# Reading an antibody interface with an anti-sigma factor antagonist

The target is an anti-sigma factor antagonist from Actinomycetes: MTGDQAPAAEQLLRVESRRAGPAMVVTVAGEVDMFTAPRVEAAVGRALADPAVDVIVVDLTQVEFLDQAGLSALVTAHRAAQRQDEPLRVVVDHNRPVVRPLEITGLERVLALYYDVAEALGEPRGSGG

The starting antibody Fv, with each chain numbered sequentially, is: VH: QVQLQESGPGLVKPSETLSLTCTVSGFSVSDNSWHWVRQAPGKGLEWLGVISLRGNTYYNTPFTSRLTISVDTSKNQFSLKLSSVTAADTAVYYCARIQDMTLDHWGQGTLVTVSS VL: EIVLTQSPDFQSVTPKEKVTITCRASQSVGGGLHWYQQKPDQSPKLLIKHANTLESGIPSRFSGSGSGTDFTLTINSLEAEDAATYYCQQSFYTTVTFGQGTKLEIK

Predicted starting complex, target first:
């Protein structure tokens, strides 16, 4: 039985943001589901609203669970970033607990995936320059 | 326009291997994840598995030991092999593309009958 | 594994009626529930994606609602060509699953 309604949803998820030059790195740890996904969306939204930020990196390497609500939040964040001419850069672990849902749903074709944060920061601009 | 077409033998003997190919048109097979779904006569839809754009395969639990999905990029095709078939494997087999969490394009389906 | 249970299994309906089909997930899928229509001898056709978004080319008499575990497909003013079997589907972490189907027939 996994239907627990958690008033402690913030205890199941940690979202932290840090600047890395012109990039904002949003680090997500724990479970991303219908109760917690809005916090990820809000963090990306704040980064997009910051005129000093022109690259957003979402680090999912510490995510333990990602359901369809979490996937939808990533798609929403991706579309918002695209409208600003900056694809969202998503960092995943080669170990497959987060990669599997991206591959089953076909979102690996949509999202810009990287396998470590340094790679996501170093290639296109700003922090790699 | 993405188009999918299943092909393969319509009759397979018990204990043998069922082998089907899906030919993809209008899109590169290496640029998406591709699914197989089947439907026994008069029954509902049953997901078999997927091959991802990175070549990773994920199979529905009952088929883990018998199912192989593969890609042939030179022919723009992906394929299904199901070993040790029985009459319970008689079904219409569909290939399908996933996009944004939905199966938005399906082949026409091909009936495979498992019979002596 | 997420089990999707549809209700009813079968319904005999009169044209112009409002028809409601439900899908219940054994655990939350958020808004990640999709609906397909399958007419006899045809492959399934995507109707509604992400619980409530109509696929391009689908008539506006179709609508979807719900989130979490309880979802509804509604056909306002049923037409004869809507006689089909309807399936809900989710694609989530471990598997892709379909509901068992709801068959609509015209009286």
């Amino acid at each position: 039985m996994t239907g627990d309604q958690a008033p402690a949803a913030e205890q199941l998820l940690r979202v932290e943001s840090r600047r890395a030059g012109p990039a904002m790195v949003v680090t997500v740890a724990g479970e991303v589901d219908m109760f917690t996904a809005p916090r990820v969306e809000a963090a990306v939204g704040r980064a997009l609203a910051d005129p000093a930020v022109d690259v957003i990196v979402v680090d999912l390497t510490q995510v333990e669970f990602l359901d369809q609500a979490g996937l939808s939040a990533l798609v929403t964040a991706h579309r918002a970033a695209q409208r600003q001419d900056e694809p969202l850069r998503v960092v995943v672990d080669h170990n497959r607990p987060v990669v599997r849902p991206l591959e089953i749903t076909g979102l690996e074709r949509v999202l810009a995936l990287y396998y470590d944060v340094a790679e996501a920061l170093g290639e296109p601009r700003g922090s790699g320059g | 326009q993405v188009q999918l077409q299943e092909s393969g033998p319509g009759l397979v003997k018990p204990s043998e291997t069922l082998s089907l190919t899906c030919t993809v048109s209008g899109f590169s097979v290496s640029d998406n994840s591709w699914h197989w779904v089947r439907q026994a006569p008069g029954k509902g839809l049953e997901w078999l598995g997927v091959i991802s754009l990175r070549g990773n395969t994920y199979y529905n639990t009952p088929f883990t030991s018998r199912l192989t999905i593969s890609v042939d990029t030179s022919k723009n095709q992906f394929s299904l092999k199901l070993s040790s078939v029985t009459a319970a494997d008689t079904a219409v087999y569909y290939c399908a593309r996933i996009q944004d969490m939905t199966l938005d394009h399906w082949g026409q389906g091909t009936l495979v009958t498992v019979s002596s | 594994e997420i089990v999707l249970t549809q209700s009813p299994d079968f319904q005999s309906v009169t044209p112009k009626e409002k028809v409601t089909i439900t899908c219940r997930a054994s655990q939350s899928v958020g808004g990640g529930l999709h609906w397909y229509q399958q007419k006899p001898d045809q492959s399934p056709k995507l109707l509604i994606k992400h619980a409530n978004t109509l696929e391009s080319g689908i008539p506006s008499r179709f609508s979807g609602s719900g989130s979490g575990t309880d979802f509804t497909l509604t056909i306002n003013s049923l037409e004869a060509e809507d006689a089909a079997t309807y399936y809900c589907q989710q694609s989530f972490y471990t598997t892709v699953t379909f509901g068992q189907g709801t068959k609509l027939e015209i009286k």

All structures and binding outcomes here are computed predictions, not measurements.

## The light loops and the contacts around target Glu103

The first candidate is light S28H+S91Q. In the starting design, light Ser28 grazes target Met34, and light Ser91 grazes target Thr105. Where does this variant land relative to the start?

Prediction: Far below it, so the start remains the current lead. No reliable bound arrangement emerges. The larger side chains may crowd the interface, but neither can be singled out.

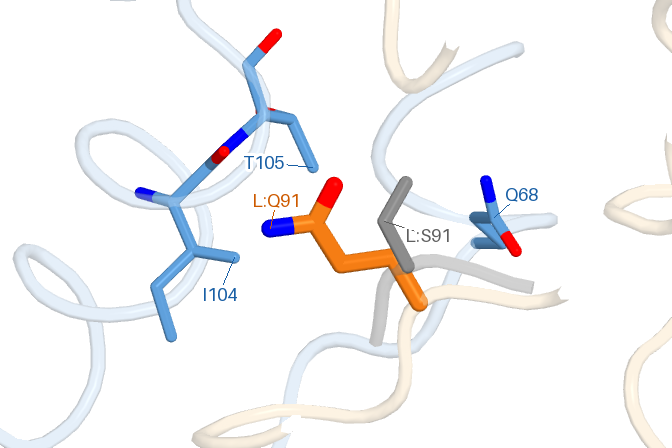
Light S91Q overlaid on the starting pose near target Gln68, Ile104 and Thr105, with the old side chain gray, the new one orange and target residues blue. These views use one predicted model apiece and draw its polar contacts as dashes; the text goes by what most predictions agree on, which may be fewer bonds.

Heavy Ser33 hydrogen-bonds to target Glu108 and the backbone of Glu103, while heavy Ser52 rests against Glu103 and hydrogen-bonds to it. Does heavy S33L+S52T make a better binder?

Prediction: No, a much poorer one, with no dependable placement on the target. Leucine lacks serine's hydroxyl and threonine adds a methyl group, so either could upset this polar patch.

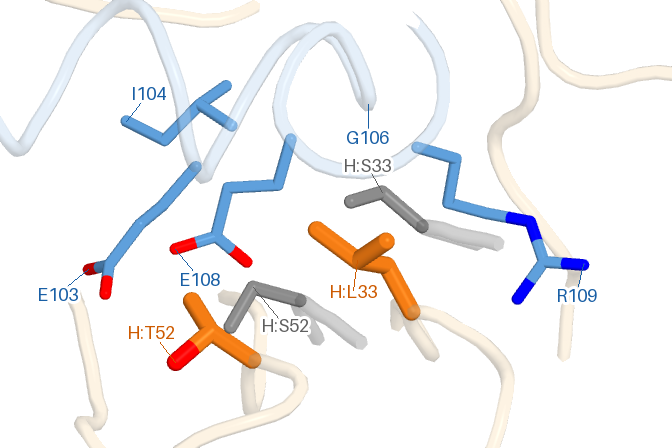
Heavy S33L+S52T near target Glu103, Ile104 and Glu108.

Heavy Met101 lies against target Gln68, Leu71, Thr105 and Leu107, and its backbone hydrogen-bonds to that of Thr105. Light Phe92 touches target Asp67. Would binding suffer with heavy M101S + light F92D?

Prediction: No, it would hold steady, and the lead stays. Heavy Ser101 keeps the backbone bond and contact with target Thr105. Light Asp92 meets target Gln68 and light Tyr93 picks up Asp67, though heavy Gln99 loses its bond to target Arg109. The backbone at heavy 101 may matter more than the hydrophobic side chain.

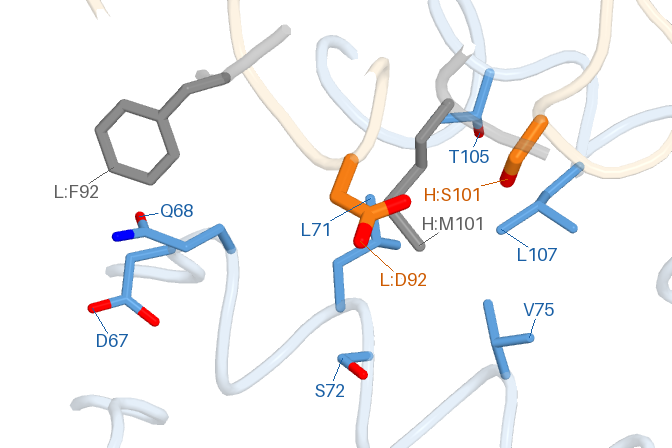
Heavy M101S + light F92D near target Asp67, Gln68, Leu71 and Thr105.

Heavy S52T now comes alone, changing a serine that hydrogen-bonds to target Glu103. Where does it land against the current lead?

Prediction: Far below it, without a trustworthy pose. This replacement is enough to do the damage by itself. Threonine keeps the hydroxyl, so its extra methyl probably either clashes or turns that hydroxyl away from the carboxylate.

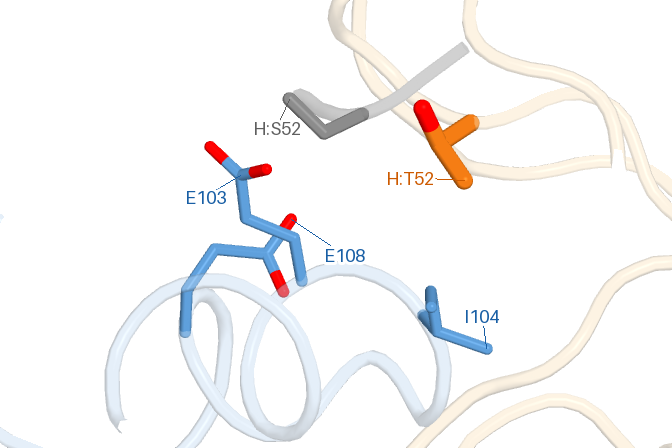
Heavy S52T beside target Glu103, Ile104 and Glu108.

Heavy Arg54 leans on target Tyr115 and hydrogen-bonds to it, while light Ser91 only skims target Thr105. Is heavy R54N + light S91D an improvement?

Prediction: No, it is a poorer binder, and its placement is uncertain. Asparagine may be too short to reach the tyrosine, or aspartate may bring an unpaired charge to the interface.

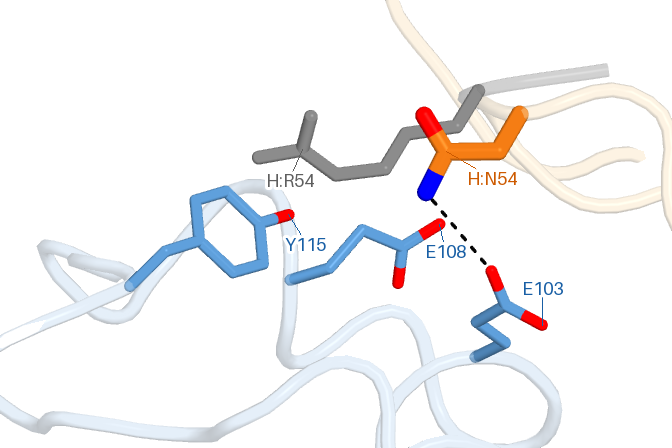
Heavy R54N near target Glu103, Glu108 and Tyr115.

Heavy S33I+Y58W changes the serine bonded to target Glu103 and Glu108, along with a tyrosine that covers target Arg100, Glu103 and Ile104 and hydrogen-bonds to Glu103. Would binding suffer?

Prediction: Yes, severely, and no convincing complex forms. Both replacements remove a hydroxyl and add bulk, which plausibly suits these closely held glutamates poorly.

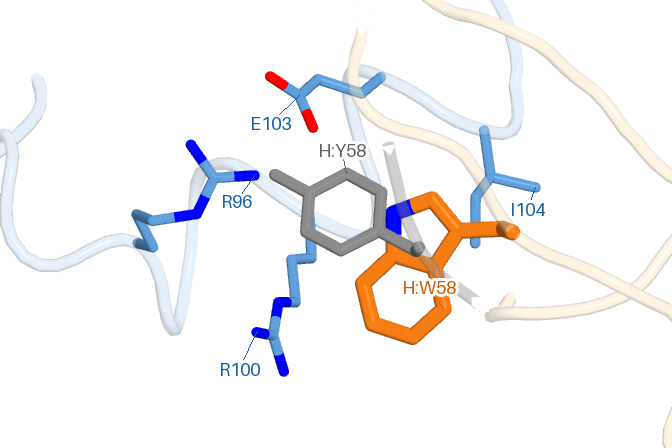
Heavy Y58W near target Arg96, Arg100, Glu103 and Ile104.

## Around target Arg109 and Arg100

Heavy Gln99 hydrogen-bonds to target Arg109. Light Tyr93 touches target Pro101 and bonds through its own backbone to Arg100. Where does heavy Q99E + light Y93S land?

Prediction: Above the current lead, which it replaces. Heavy Glu99 forms a salt bridge with target Arg109, and light Ser93 keeps the tyrosine's contacts. Glutamate offers the arginine an opposite charge in nearly the same shape as glutamine. That is a plausible source of the gain, although neither replacement is tested alone.

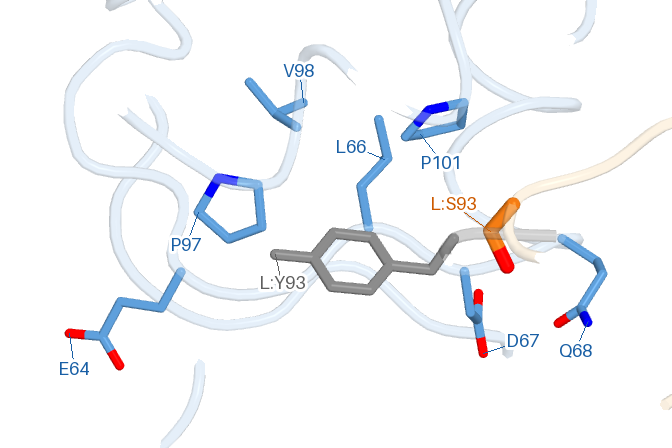
Light Y93S near target Asp67, Gln68 and Pro101.

In this lead, heavy Asn32 sits against target Arg109, and light Phe92 against target Gln68. Does heavy N32Y + light F92L bind better?

Prediction: Yes, and both replacements carry forward. Heavy Tyr32 lies along target Arg109 and adds a hydrogen bond to it, while light Leu92 finds a hydrophobic partner in target Leu71. Heavy Leu53 also reaches Arg109 and light Gln27 bonds to Gln68, though heavy Ser33 loses its bond to the target Glu103 backbone. Better packing at either site could explain the result.

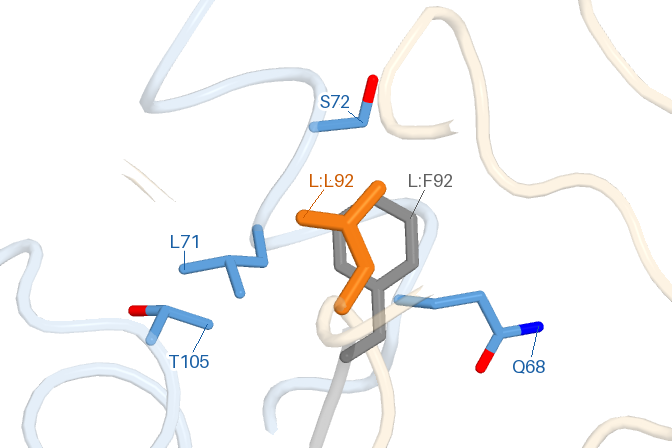
Light F92L near target Gln68, Leu71, Ser72 and Thr105.

Heavy Y32F removes the hydroxyl from the tyrosine that touches and hydrogen-bonds to target Arg109. Would binding suffer?

Prediction: No, it would stay about level, and the lead keeps its tyrosine. Heavy Phe32 still lies against the arginine. Elsewhere, heavy Ser33 gains a bond to target Glu108, and light Ile2 leaves target Gln68. The hydroxyl looks dispensable when the ring remains.

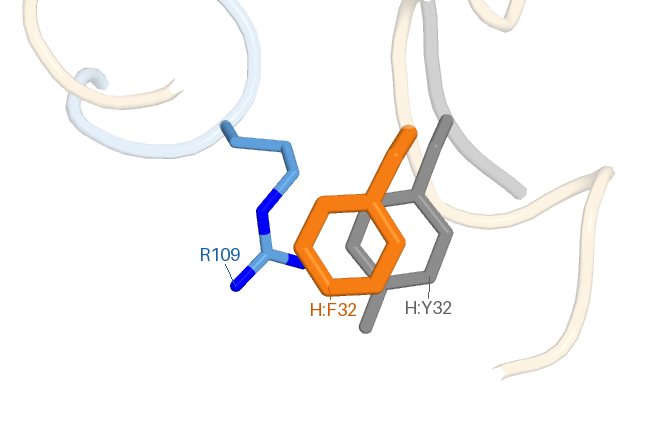
Heavy Y32F beside target Arg109.

Heavy Y32F + light T94I repeats that change beside target Arg109 and also replaces a threonine that touches target Arg100 and makes a backbone hydrogen bond to it. Where does this candidate land?

Prediction: On par with the current lead, so neither replacement is kept. Heavy Phe32 again holds its packing. Light Ile94 stops packing against the target's Arg100 but retains the backbone bond, suggesting that the threonine side chain contributes little.

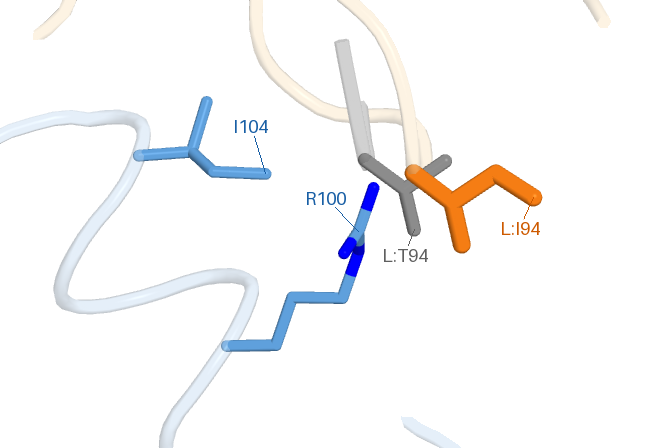
Light T94I near target Arg100 and Ile104.

Heavy Ser33 now only brushes target Glu103 and Glu108. Heavy Tyr58 still spans target Arg100, Glu103 and Ile104, with its hydrogen bond to Glu103. Is heavy S33Y+Y58R the better binder?

Prediction: No, it is far poorer and cannot be placed with confidence. Tyrosine may not fit the serine's space, and arginine could be repelled by target Arg100 despite the nearby glutamate.

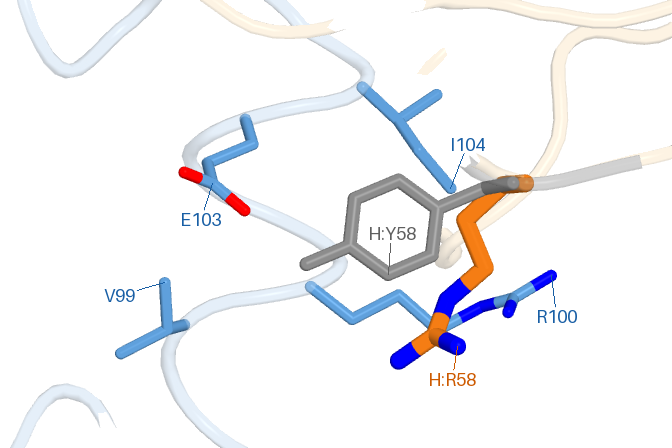
Heavy Y58R overlaid on the lead's pose near target Val99, Arg100, Glu103 and Ile104.

Light T94G strips the side chain from the threonine that rests on target Arg100 and bonds to it through the main chain. Would binding suffer?

Prediction: No, it would improve, making this the current lead. Light Gly94 keeps the backbone bond, and heavy Ser33 regains its bond to target Glu108. Since isoleucine shows no such benefit, glycine may help by letting the loop adopt a shape that branched residues resist.

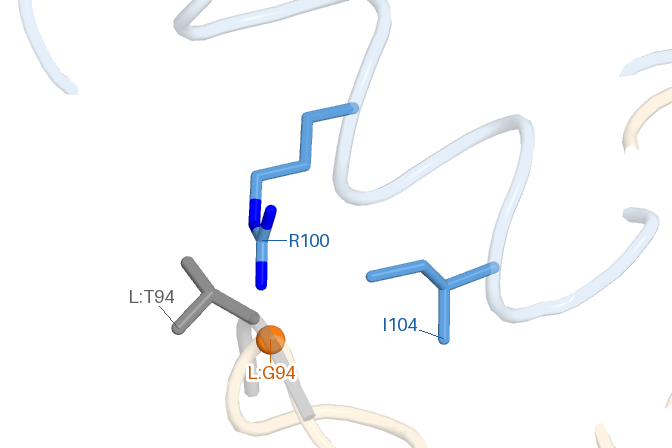
Light T94G near target Arg100 and Ile104.

## The heavy loops and the light chain's edge

Heavy Asp100 forms a salt bridge with target Arg79 and touches Val110, while light Val29 just reaches target Ser72. Where does heavy D100P + light V29K land?

Prediction: Far below the current lead. Heavy Pro100 meets target Leu107 and Val110 but loses the salt bridge, and light Lys29 only grazes target Gln68. The binder shifts, breaking hydrogen bonds from heavy Asp31 and Tyr32 to target Arg109, and from heavy Ser52 to target Glu103. Lost charge pairing and proline's rigidity are plausible causes, though the lysine may contribute.

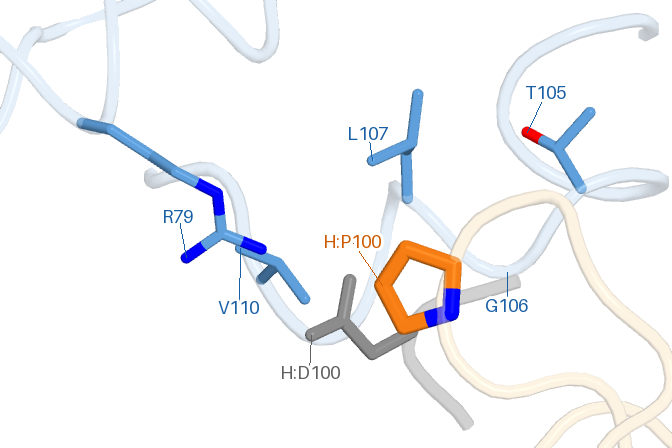
Heavy D100P near target Arg79, Leu107 and Val110.

Heavy Y32V+Y58G replaces the tyrosine bonded to target Arg109 and the one covering target Arg100, Glu103 and Ile104. Does this candidate bind better?

Prediction: No, far worse. Heavy Val32 touches Arg109 without a hydrogen bond, and heavy Gly58 hardly reaches Arg100. Neighbors rearrange: heavy Phe27 meets Arg109 as heavy Asp31 loses its bond there, and heavy Ser33 and Leu53 switch to target Glu103. Losing the broad contact at heavy 58 probably hurts, but both rings disappear together.

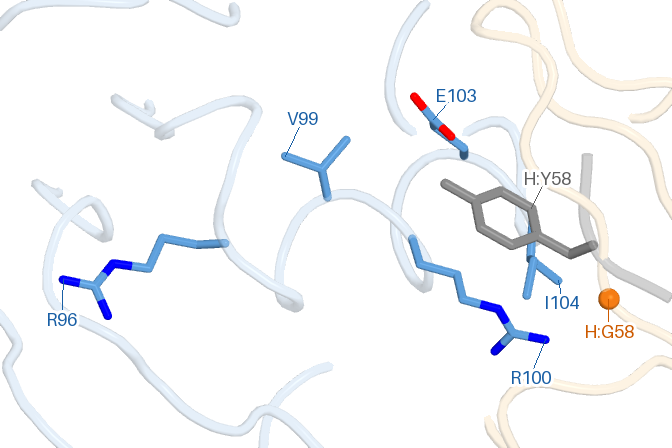
Heavy Y58G near target Arg96, Arg100, Glu103 and Ile104.

Heavy Arg54 hydrogen-bonds to target Tyr115, and light Ser93 now only skims target Gln68. Would binding suffer with heavy R54S + light S93F?

Prediction: Yes, greatly. Heavy Ser54 loses Tyr115 and merely brushes target Glu103 and Glu108. Light Phe93 settles against target Gln68, which gains a bond to the light Ser28 backbone but loses light Ile2 and Gln27. As with asparagine, a short side chain at heavy 54 may lack reach, though the light-chain rearrangement could also be costly.

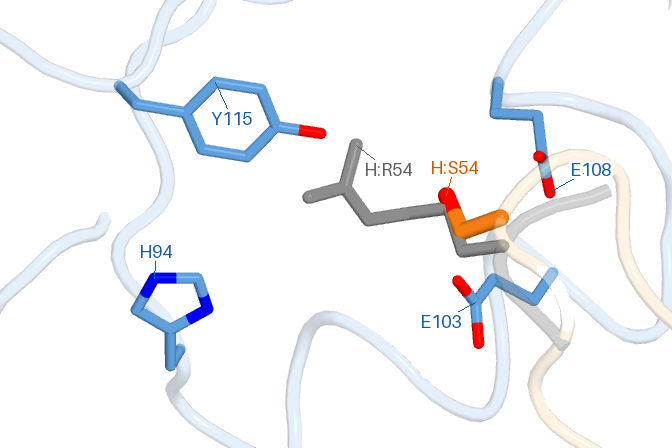
Heavy R54S near target His94, Glu103, Glu108 and Tyr115.

Light G30R puts a long, positive side chain where glycine makes faint contact with target Ser72. Where does it land relative to the current lead?

Prediction: On par, so glycine stays. Light Arg30 forms a salt bridge with target Glu41 and rests on Ser72, and heavy Arg54 adds packing against target Tyr115. These gains do not explain the level result. Perhaps the bridge only repays the cost of immobilizing arginine and displacing water.

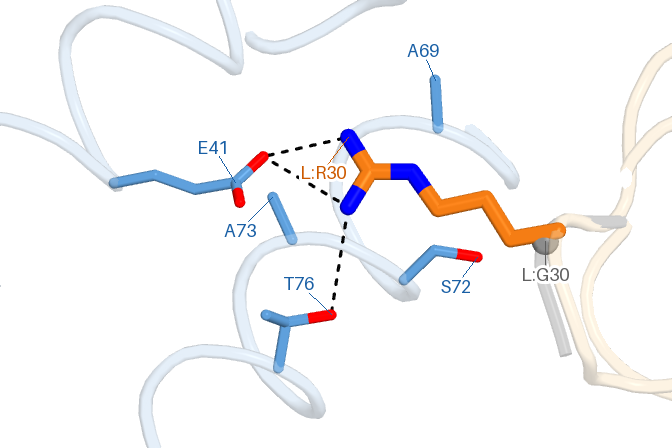
Light G30R near target Glu41, Ser72 and Thr76.

## What this target wants from a binder

The best design overall carries heavy N32Y+Q99E and light F92L+Y93S+T94G. Its interface is modelled with confidence, and it is predicted to bind far better than the start.

Its sequence is: VH: QVQLQESGPGLVKPSETLSLTCTVSGFSVSDYSWHWVRQAPGKGLEWLGVISLRGNTYYNTPFTSRLTISVDTSKNQFSLKLSSVTAADTAVYYCARIEDMTLDHWGQGTLVTVSS VL: EIVLTQSPDFQSVTPKEKVTITCRASQSVGGGLHWYQQKPDQSPKLLIKHANTLESGIPSRFSGSGSGTDFTLTINSLEAEDAATYYCQQSLSGTVTFGQGTKLEIK

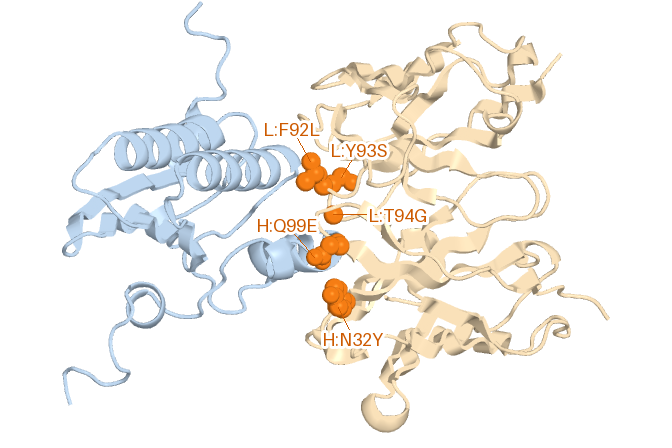
The final complex, with the target pale blue, the binder pale orange and side chains that differ from the start as orange spheres.

The predictions favor a heavy chain fitted closely to the target's stretch from Glu103 to Arg109. Small serines at heavy 33 and 52, together with heavy Asn56 and Tyr58, supply hydrogen bonds to target Glu103 and Glu108, while heavy His35 holds target Ile104. The target's arginines appear to want acidic partners, heavy Glu99 for Arg109 and heavy Asp100 for Arg79, with tyrosine or phenylalanine at heavy 32 lying against Arg109. The long heavy Arg54 reaches target Tyr115.

Elsewhere, backbone bonds seem to count for more than bulk: heavy 101 keeps its bond to target Thr105 even as serine, and light 94 does best as glycine beside target Arg100. Light Leu92 suits target Leu71, and a small serine suffices at light 93.

The clearest thing to avoid is threonine at heavy 52. On the less certain evidence of paired replacements, the predictions also disfavor enlarging heavy Ser33 or light Ser91, shortening heavy Arg54, replacing heavy Tyr58 and putting proline at heavy 100.